Side-chain substitutions in a minibinder against RutB

The target is the peroxyureidoacrylate/ureidoacrylate amidohydrolase RutB from Pseudomonadota.

Target sequence: MNNKNALLIIDMQQEDGFPLENLQGVIAHNLALLTAARRNAVPVFYTRHINQADGVGLPPGEPRSDDGGPSSYRAGTAQVEIIAALAPRPDEQVIDKHRYSGFHQTNLDARLKQLGVDTLIVSGMLTDVCVLSTVFDAFSLGYRVQLITDACTATTQAAHYSALLIMANWVYCIELFTCEQFLRSLSGEPFVCCAPRQPDLFAHQPDELPNTIARLQSSLQRQE

Starting binder sequence: MAYEFEIKGKVYVVVPDKKNNKWIVFVVGPDGKVFVATIEEVYESIDFDEDDYLDDLEEIASED

Predicted starting complex, target first:
């Protein structure tokens, strides 16, 4: 089976209106992925969430400032720029979007198809919002997904792991990696990842959630 | 603005930490592991045979 992959870094922007879990560590993991992608000639794509400064096109209910413009990701502000440590090179592609999914009303799918990409290495934030939405669209469009779990973050660990469990349960052919294990995979070294082979593998009752998260965490470090 | 250079397989990415009014350095090892360091720690770890990069680091450090 011939696989061509691309790195998709989702919304690693300077927006600071949301507290984020372990942001410095997540930036470091994104930098490691970016460095490896560049060394291995893996195409790199970034998304940026951008809201028009006048608030035109905001979805119903999204918070607005007193002037009617967006309260976050406002075009023309520093908050929309990609985090400096992850700055795009001129030959890397930046996809501006106005919704959660990187595929929604963008040319991301067309550009990936032009390169013959069938597998997406996914990182970024928020795990439970733009990452989740983009992964489900990627699945619907026929992409395989390799999700780099510790290169993603959300506003809480609970939100982060809830999104990971949903994707592990229902995105067929998904592989969930730590950054370290993914880099070993890219180098041709022995590695482990979570590669669910049946739907709803991590089904649970509410009181089982902490143990279910621990099972997912264990699967990222052990092959069973 | 980020400054990037490579010495002996290690990639150094120097970025401003505007919140604390200082510079921080991400160091990506040849194995892909990443450290966070200060400019001073990087100076202490660089071999003098690589002094072309020391001039760049001194320039970055002097901008603050």
């Amino acid at each position: 089976m011939n696989n061509k992959n691309a790195l998709l870094i989702i919304d690693m922007q300077q927006e600071d209106g949301f507290p984020l879990e372990n942001l410095q560590g997540v930036i470091a993991h994104n930098l490691a992925l970016l460095t490896a992608a560049r060394r291995n000639a893996v195409p790199v794509f970034y998304t940026r969430h951008i809201n028009q400064a006048d608030g035109v096109g905001l979805p119903p209910g999204e918070p607005r400032s007193d002037d009617g413009g967006p309260s976050s990701y406002r075009a023309g502000t520093a908050q929309v720029e990609i985090i400096a440590a992850l700055a795009p090179r001129p030959d890397e592609q930046v996809i501006d979007k106005h919704r959660y999914s990187g595929f929604h009303q963008t040319n991301l799918d067309a550009r990936l198809k032009q390169l013959g990409v069938d597998t997406l290495i996914v990182s970024g934030m928020l795990t439970d919002v733009c990452v989740l939405s983009t992964v489900f669209d990627a699945f619907s469009l026929g992409y395989r997904v390799q999700l780099i779990t510790d290169a993603c973050t959300a506003t809480t660990q609970a939100a982060h792991y809830s999104a990971l469990l949903i994707m592990a349960n229902w995105v067929y052919c998904i592989e969930l990696f730590t950054c370290e294990q993914f880099l070993r995979s890219l180098s041709g070294e022995p590695f482990v990842c979570c590669a669910p082979r049946q739907p709803d593998l991590f089904a649970h009752q509410p009181d089982e959630l902490p143990n279910t998260i621990a099972r997912l965490q264990s699967s990222l470090q052990r092959q069973e | 603005m980020a400054y990037e250079f490579e010495i002996k397989g290690k990639v150094y990415v120097v970025v401003p930490d505007k919140k604390n009014n200082k510079w921080i350095v991400f160091v990506v090892g040849p194995d892909g592991k990443v450290f966070v360091a200060t400019i001073e720690e990087v100076y202490e770890s660089i071999d003098f045979d690589e002094d072309d990069y020391l001039d760049d680091l001194e320039e970055i450090a002097s901008e603050d």

Nothing here comes from a binding experiment: every structure and every outcome is a computed prediction.

1. Q: With the starting binder as the template, the design to beat, what does F26→M/V36→N do? A: Predicted affinity stays about the same, and the template is unchanged. On binder strand 3, F26 rests against target I27, A28, L31 and A85, and methionine keeps the contacts with A28 and L31. On strand 4, V36 grazes target Q24, whereas asparagine finds no lasting partner. A long, flexible, nonpolar side chain can apparently cover enough of this hydrophobic patch to stand in for the ring.

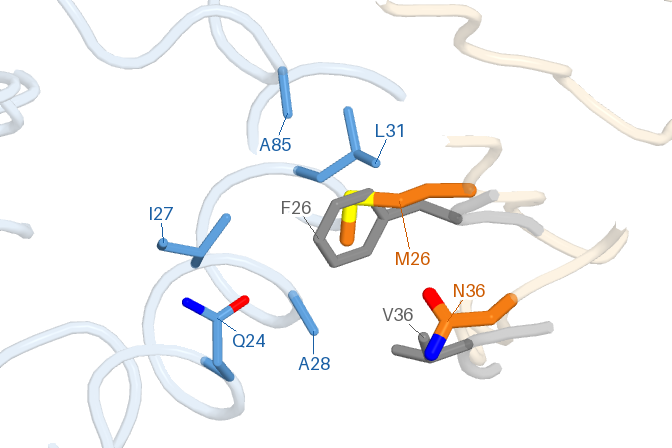
F26→M/V36→N near target Q24, I27, A28, L31 and A85, with old side chains in gray, new ones in orange and target residues in blue. Throughout, dashed lines are the polar contacts of just the one model drawn; a bond that most other predictions lack is treated as absent in the text.

2. Q: How does E4→Y/V11→Q/F26→K fare? A: This mutant is predicted to bind worse and is set aside. In the template, E4 on strand 1 forms a salt bridge with target R89, V11 on strand 2 brushes target T35 and R39, and F26 covers the hydrophobic patch. The mutant cannot be placed reliably, so its contacts are unknown. Removing the acid and putting a charge on a nonpolar surface are both plausible costs.

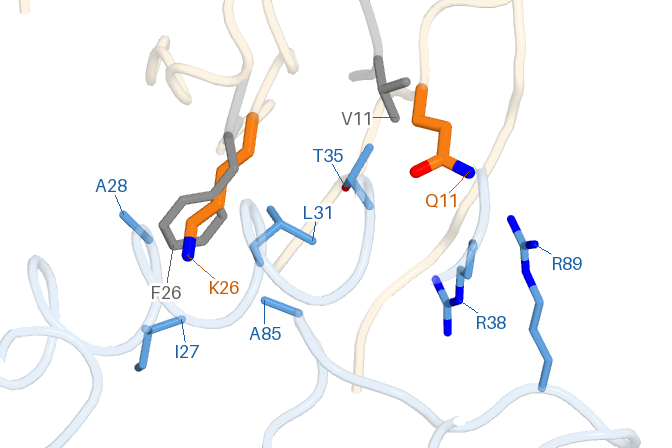
F26→K/V11→Q overlaid on the template's pose, with target I27, A28, L31, T35, R38, A85 and R89.

3. Q: What follows from V34→P/Y53→F? A: The result is a large predicted gain, and this mutant becomes the template. On binder strand 4, V34 lies against target A28 and A32. Proline keeps both and adds target H29, while binder V28 picks up target A32. Position 53, in the binder's second helix, has no stable contact before or after. The compact proline ring may nestle well against the small alanines of the target helix, although its effect is not separated from that of Y53→F.

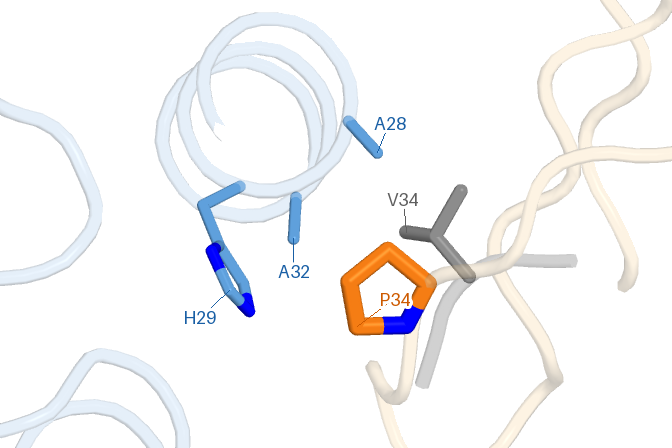
V34→P beside target A28, H29 and A32.

4. Q: What happens with I7→V? A: Predicted affinity decreases, so I7 stays. Neither isoleucine nor valine at this strand 1 position engages the target steadily, and the contacts do not explain the loss. The missing methyl group might matter to the binder's own packing.

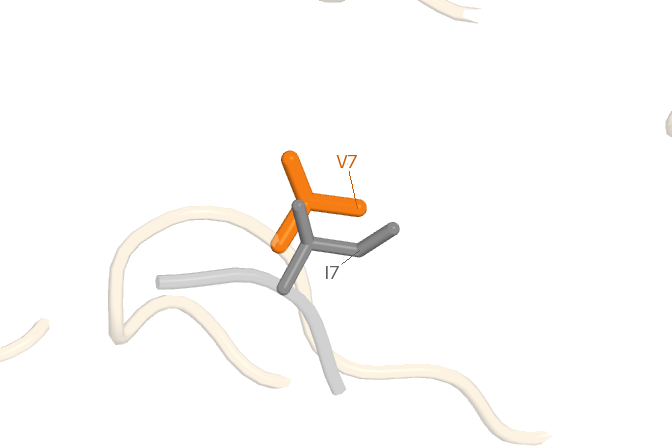
I7→V, with no target residue near enough to draw.

5. Q: How does V11→Y/I24→L/V28→E compare with the template? A: It is strongly disfavored by the calculation and is dropped. Binder V11 only skims target T35 and R39, as binder I24 does target Q24, but V28 on strand 3 sits against target L31, A32 and T35. No dependable binding arrangement emerges for the mutant. Glutamate would be costly to shield from water on this largely nonpolar surface, which makes it a likely culprit, though the other substitutions may contribute.

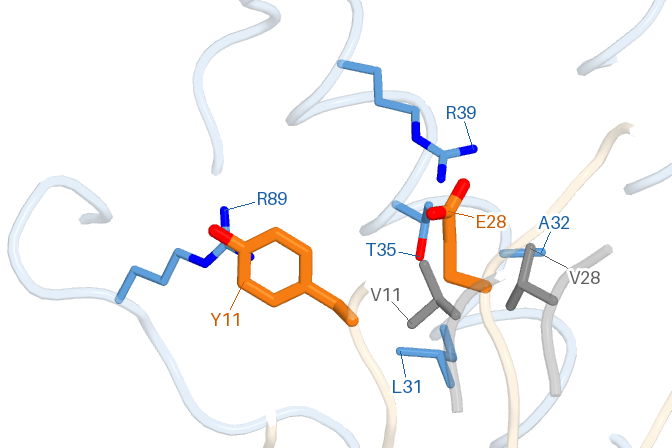
V28→E/V11→Y overlaid on the template's pose, with target L31, A32, T35, R39 and R89.

6. Q: What is the effect of F26→R? A: The mutant is a far poorer predicted binder, and F26 is retained. In the current template the ring contacts target Q24, I27, A28 and A85; with arginine, the binder's position becomes uncertain. This single substitution ties the loss to position 26. The charged guanidinium group probably suits the patch badly, in keeping with the earlier loss with lysine and tolerance of methionine.

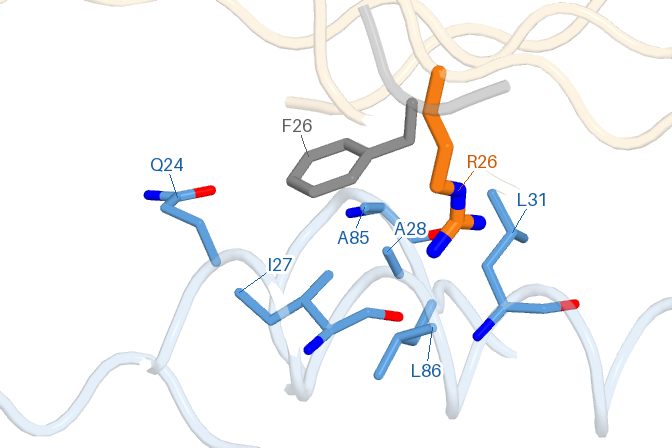
F26→R overlaid on the template's pose, with target Q24, I27, A28, L31, A85 and L86.

7. Q: Where does F26→Y/V28→I/P34→A lead? A: It leads to a large predicted loss, and the template stands. All three original residues lie along the target helix, together spanning Q24 to T35, and the mutant's modelled placement is too doubtful to read contacts from. Tyrosine adds a hydroxyl, isoleucine adds bulk and alanine gives up the proline ring. That such modest changes cost so much together suggests a close fit, without showing which one disturbs it.

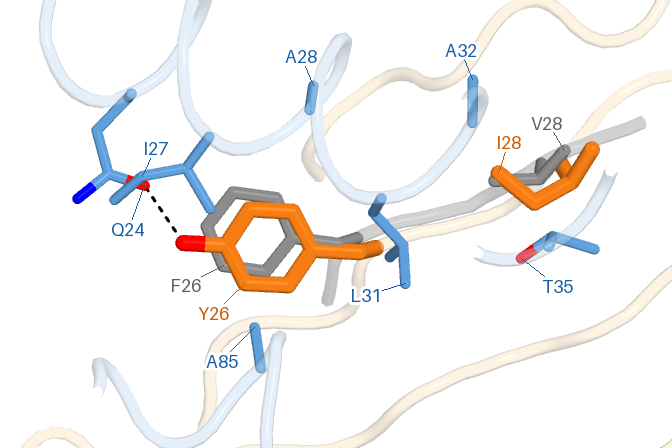
F26→Y/V28→I with target Q24, I27, A28, L31, A32, T35 and A85.

8. Q: What does the calculation make of A2→L/G32→I/V36→H? A: Predicted affinity decreases sharply, and none of these substitutions is kept. Binder A2, in a loop, leans on target A84. On strand 4, G32 lightly meets target A32 and L183, and V36 grazes target Q24 and A28. The mutant has no well-defined docking position. Each new side chain is larger, so crowding is possible, and replacing glycine may also strain the binder's backbone.

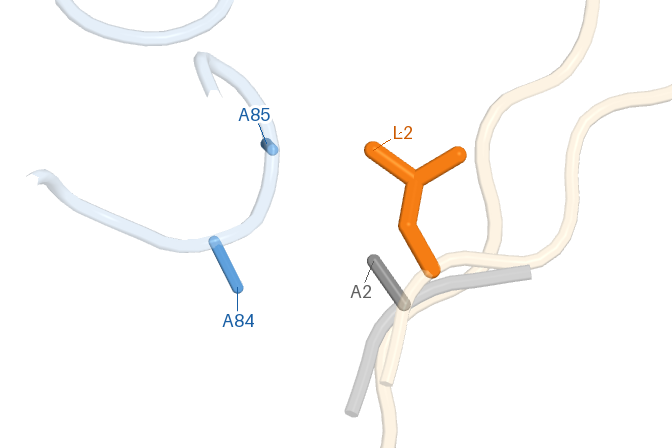
A2→L next to target A84 and A85.

9. Q: How does F48→D turn out? A: It is predicted to bind better and becomes the template. Position 48 lies in a binder loop, where neither residue holds a contact with the target, so the interface offers no direct explanation. Aspartate may suit a loop in water better than phenylalanine does, but that is conjecture.

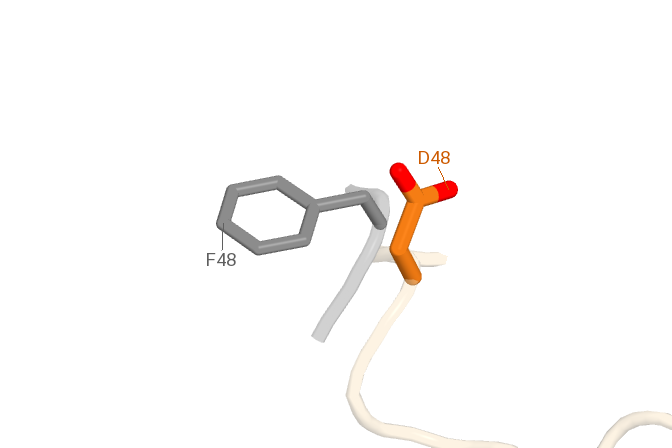
F48→D, with no target residue within drawing range.

10. Q: What comes of P34→N/V36→R? A: The calculation strongly disfavors the pair, leaving the template as it is. Binder P34 fits against target A28, H29 and A32, while V36 makes glancing contact with target Q24 and A28. How the mutant would sit is unresolved. A polar amide and a long, charged side chain probably match this alanine-bearing helix face less well than the compact nonpolar residues they replace.

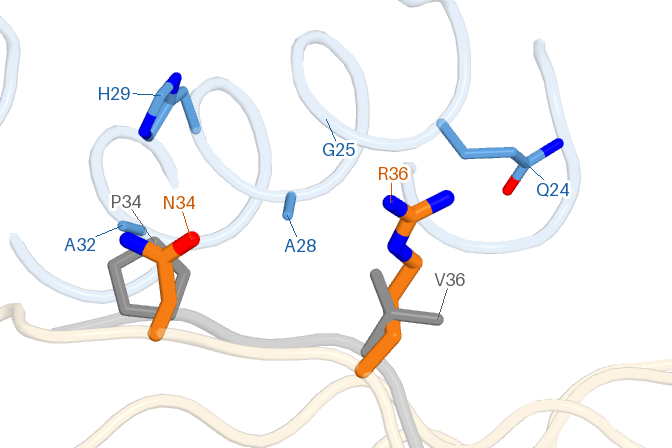
P34→N/V36→R with target Q24, G25, A28, H29 and A32.

11. Q: How does the binder respond to E6→D/V28→L? A: It is predicted to bind much worse, and the mutant is discarded. On strand 1, aspartate preserves the salt bridge that E6 makes with target R39. Leucine at binder position 28 keeps target A32 and T35 but loses L31. Elsewhere, binder F26 gains target L31 and V36 settles against target Q24, yet two polar links disappear: the salt bridge from E4 to target R89 and the backbone hydrogen bond from G9 to target R39. The shorter acid, the larger hydrophobe or both may shift the binder's sheet out of alignment.

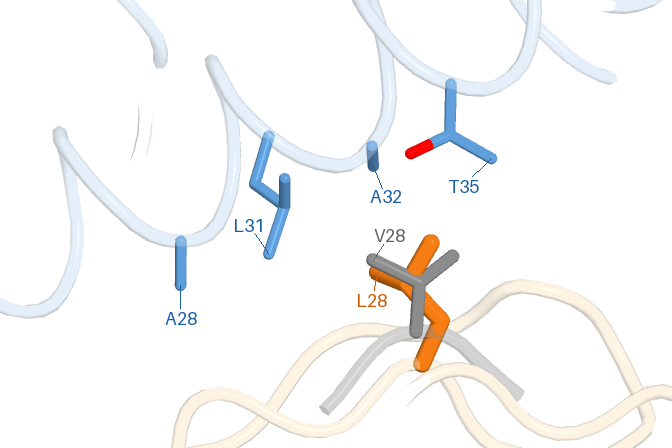
V28→L among target A28, L31, A32 and T35.

12. Q: What is the outcome of V13→L/F26→L? A: A large predicted loss follows, so the template is kept. Binder V13, on strand 2, touches target L31 and A85, next to where F26 meets target Q24, I27, A28 and A85. The calculation finds no trustworthy complex for the mutant. Both positions remain hydrophobic, which suggests that shape matters here as well as nonpolar character.

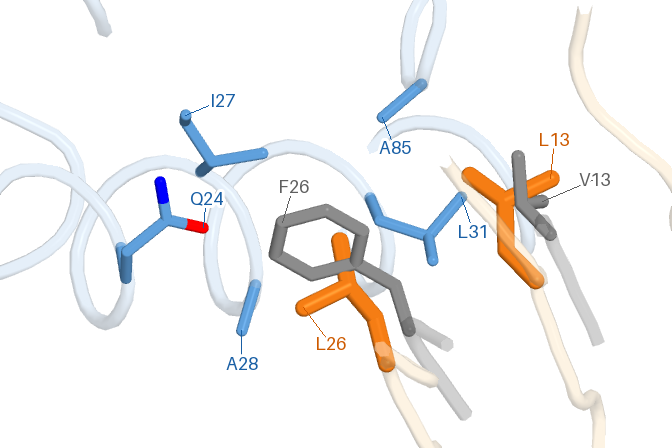
V13→L/F26→L with target Q24, I27, A28, L31 and A85.

13. Q: What does F26→L do on its own? A: Predicted affinity again decreases greatly, and phenylalanine stays. The ring's contacts with target Q24, I27, A28 and A85 give way to an uncertain placement. This substitution could therefore account for the previous loss, leaving the effect of V13→L unknown. Branched leucine may lack the reach of phenylalanine or the adaptability of methionine, although methionine is tested only in an earlier template and alongside V36→N.

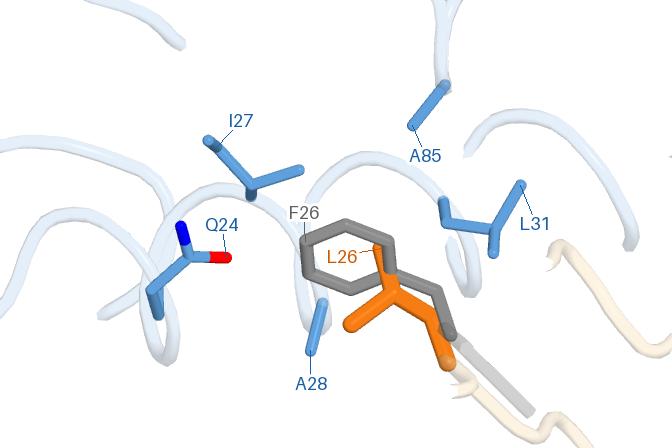
F26→L facing target Q24, I27, A28, L31 and A85.

14. Q: How does E6→Q/P34→I perform? A: It makes a much poorer predicted binder and is not carried forward. The template pairs E6 with target R39 and sets P34 against target A28, H29 and A32, whereas the mutant's contacts cannot be assigned. Glutamine lacks the charge for a salt bridge, and isoleucine differs from proline in both bulk and backbone preference. Either could underlie the loss.

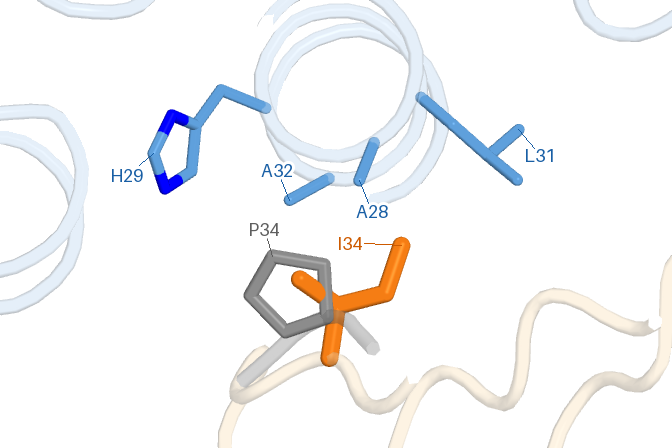
P34→I beside target A28, H29, L31 and A32.

15. Q: What results from P16→W/F35→Y/Y43→K? A: This mutant is favored by the calculation and takes over as the template. The positions lie on binder strand 2, strand 4 and helix 1, respectively, and none has a persistent target contact with either its old or its new side chain. The gain is unexplained by the contacts and cannot be credited to any one substitution.

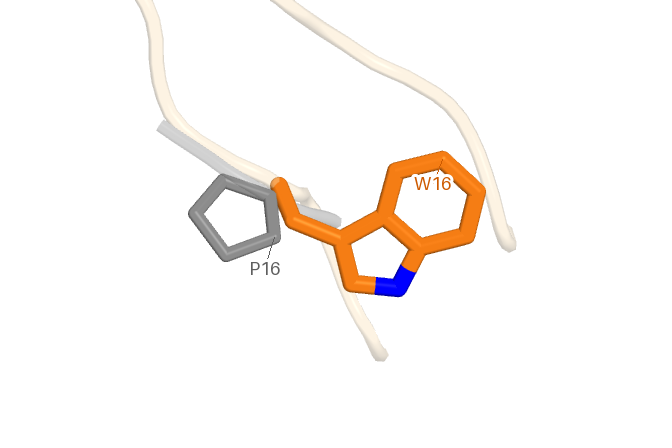
P16→W, with no target residue close enough to appear.

16. Q: What about M1→E/D64→N? A: Predicted binding is essentially unchanged, and the pair is not adopted. At the binder's N terminus, glutamate just brushes target A84, as methionine does. At its C terminus, neither aspartate nor asparagine has a regular partner on the target. Such marginal involvement is consistent with the lack of effect.

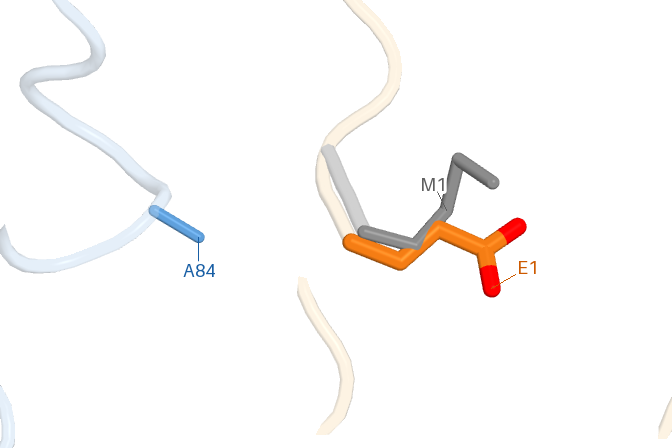
M1→E near target A84.

17. Q: How does K10→A/D64→N fare? A: Predicted affinity increases, and both substitutions enter the template. Neither position 10 on strand 2 nor the terminal position 64 engages the target steadily, before or after, but binder V36 now rests more fully on target Q24. Since D64→N also appears in the preceding neutral mutant, K10→A is the likelier contributor, though neither is tested alone. Any link to the new contact is presumably indirect.

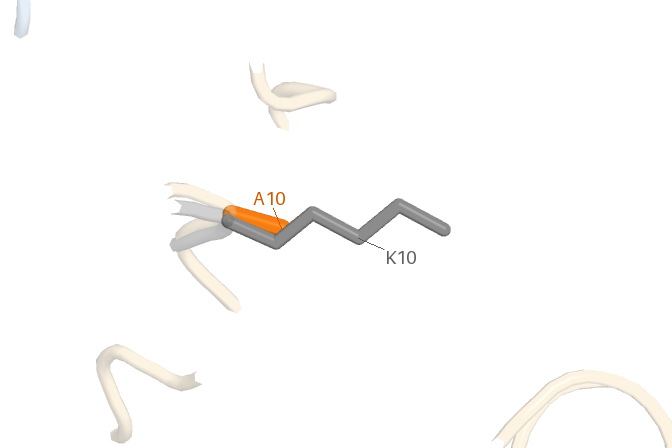
K10→A, with no target residue near enough to show.

The best design overall is mutant 17, which is predicted to bind far better than the starting binder. It carries K10→A/P16→W/V34→P/F35→Y/Y43→K/F48→D/Y53→F/D64→N, and its interface is modelled with confidence.

Final binder sequence: MAYEFEIKGAVYVVVWDKKNNKWIVFVVGPDGKPYVATIEEVKESIDDDEDDFLDDLEEIASEN

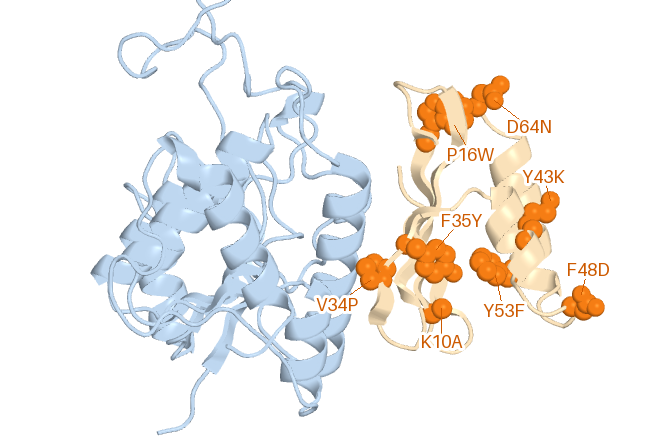
The whole final complex, with the target in pale blue, the binder in pale orange and side chains that differ from the start as orange spheres.

Against RutB, the predictions favor a closely fitted nonpolar sheet surface laid over the target's Q24 to T35 helix segment and its loop residues A84 and A85. Binder position 26 is well served by phenylalanine, with methionine a possible alternative. Position 28 appears to call for a small hydrophobe, valine, against target L31, A32 and T35, and the best designs have proline at 34 against target A28, H29 and A32. Binder A2, V13, V15 and V36 complete this surface with small nonpolar side chains.

Beside this patch, the favored designs keep glutamates at binder positions 4 and 6 to pair with target R89 and R39, along with the backbone hydrogen bond from binder G9 to target R39.

The clearest things to avoid are arginine and leucine at binder position 26. Combinations that enlarge or charge position 28, replace P34 or alter either glutamate are also disfavored, though the blame within them is uncertain. Positions without target contacts can move predicted affinity in either direction, and once P34 is in place, the calculation favors leaving the contact surface intact and exploring those positions instead.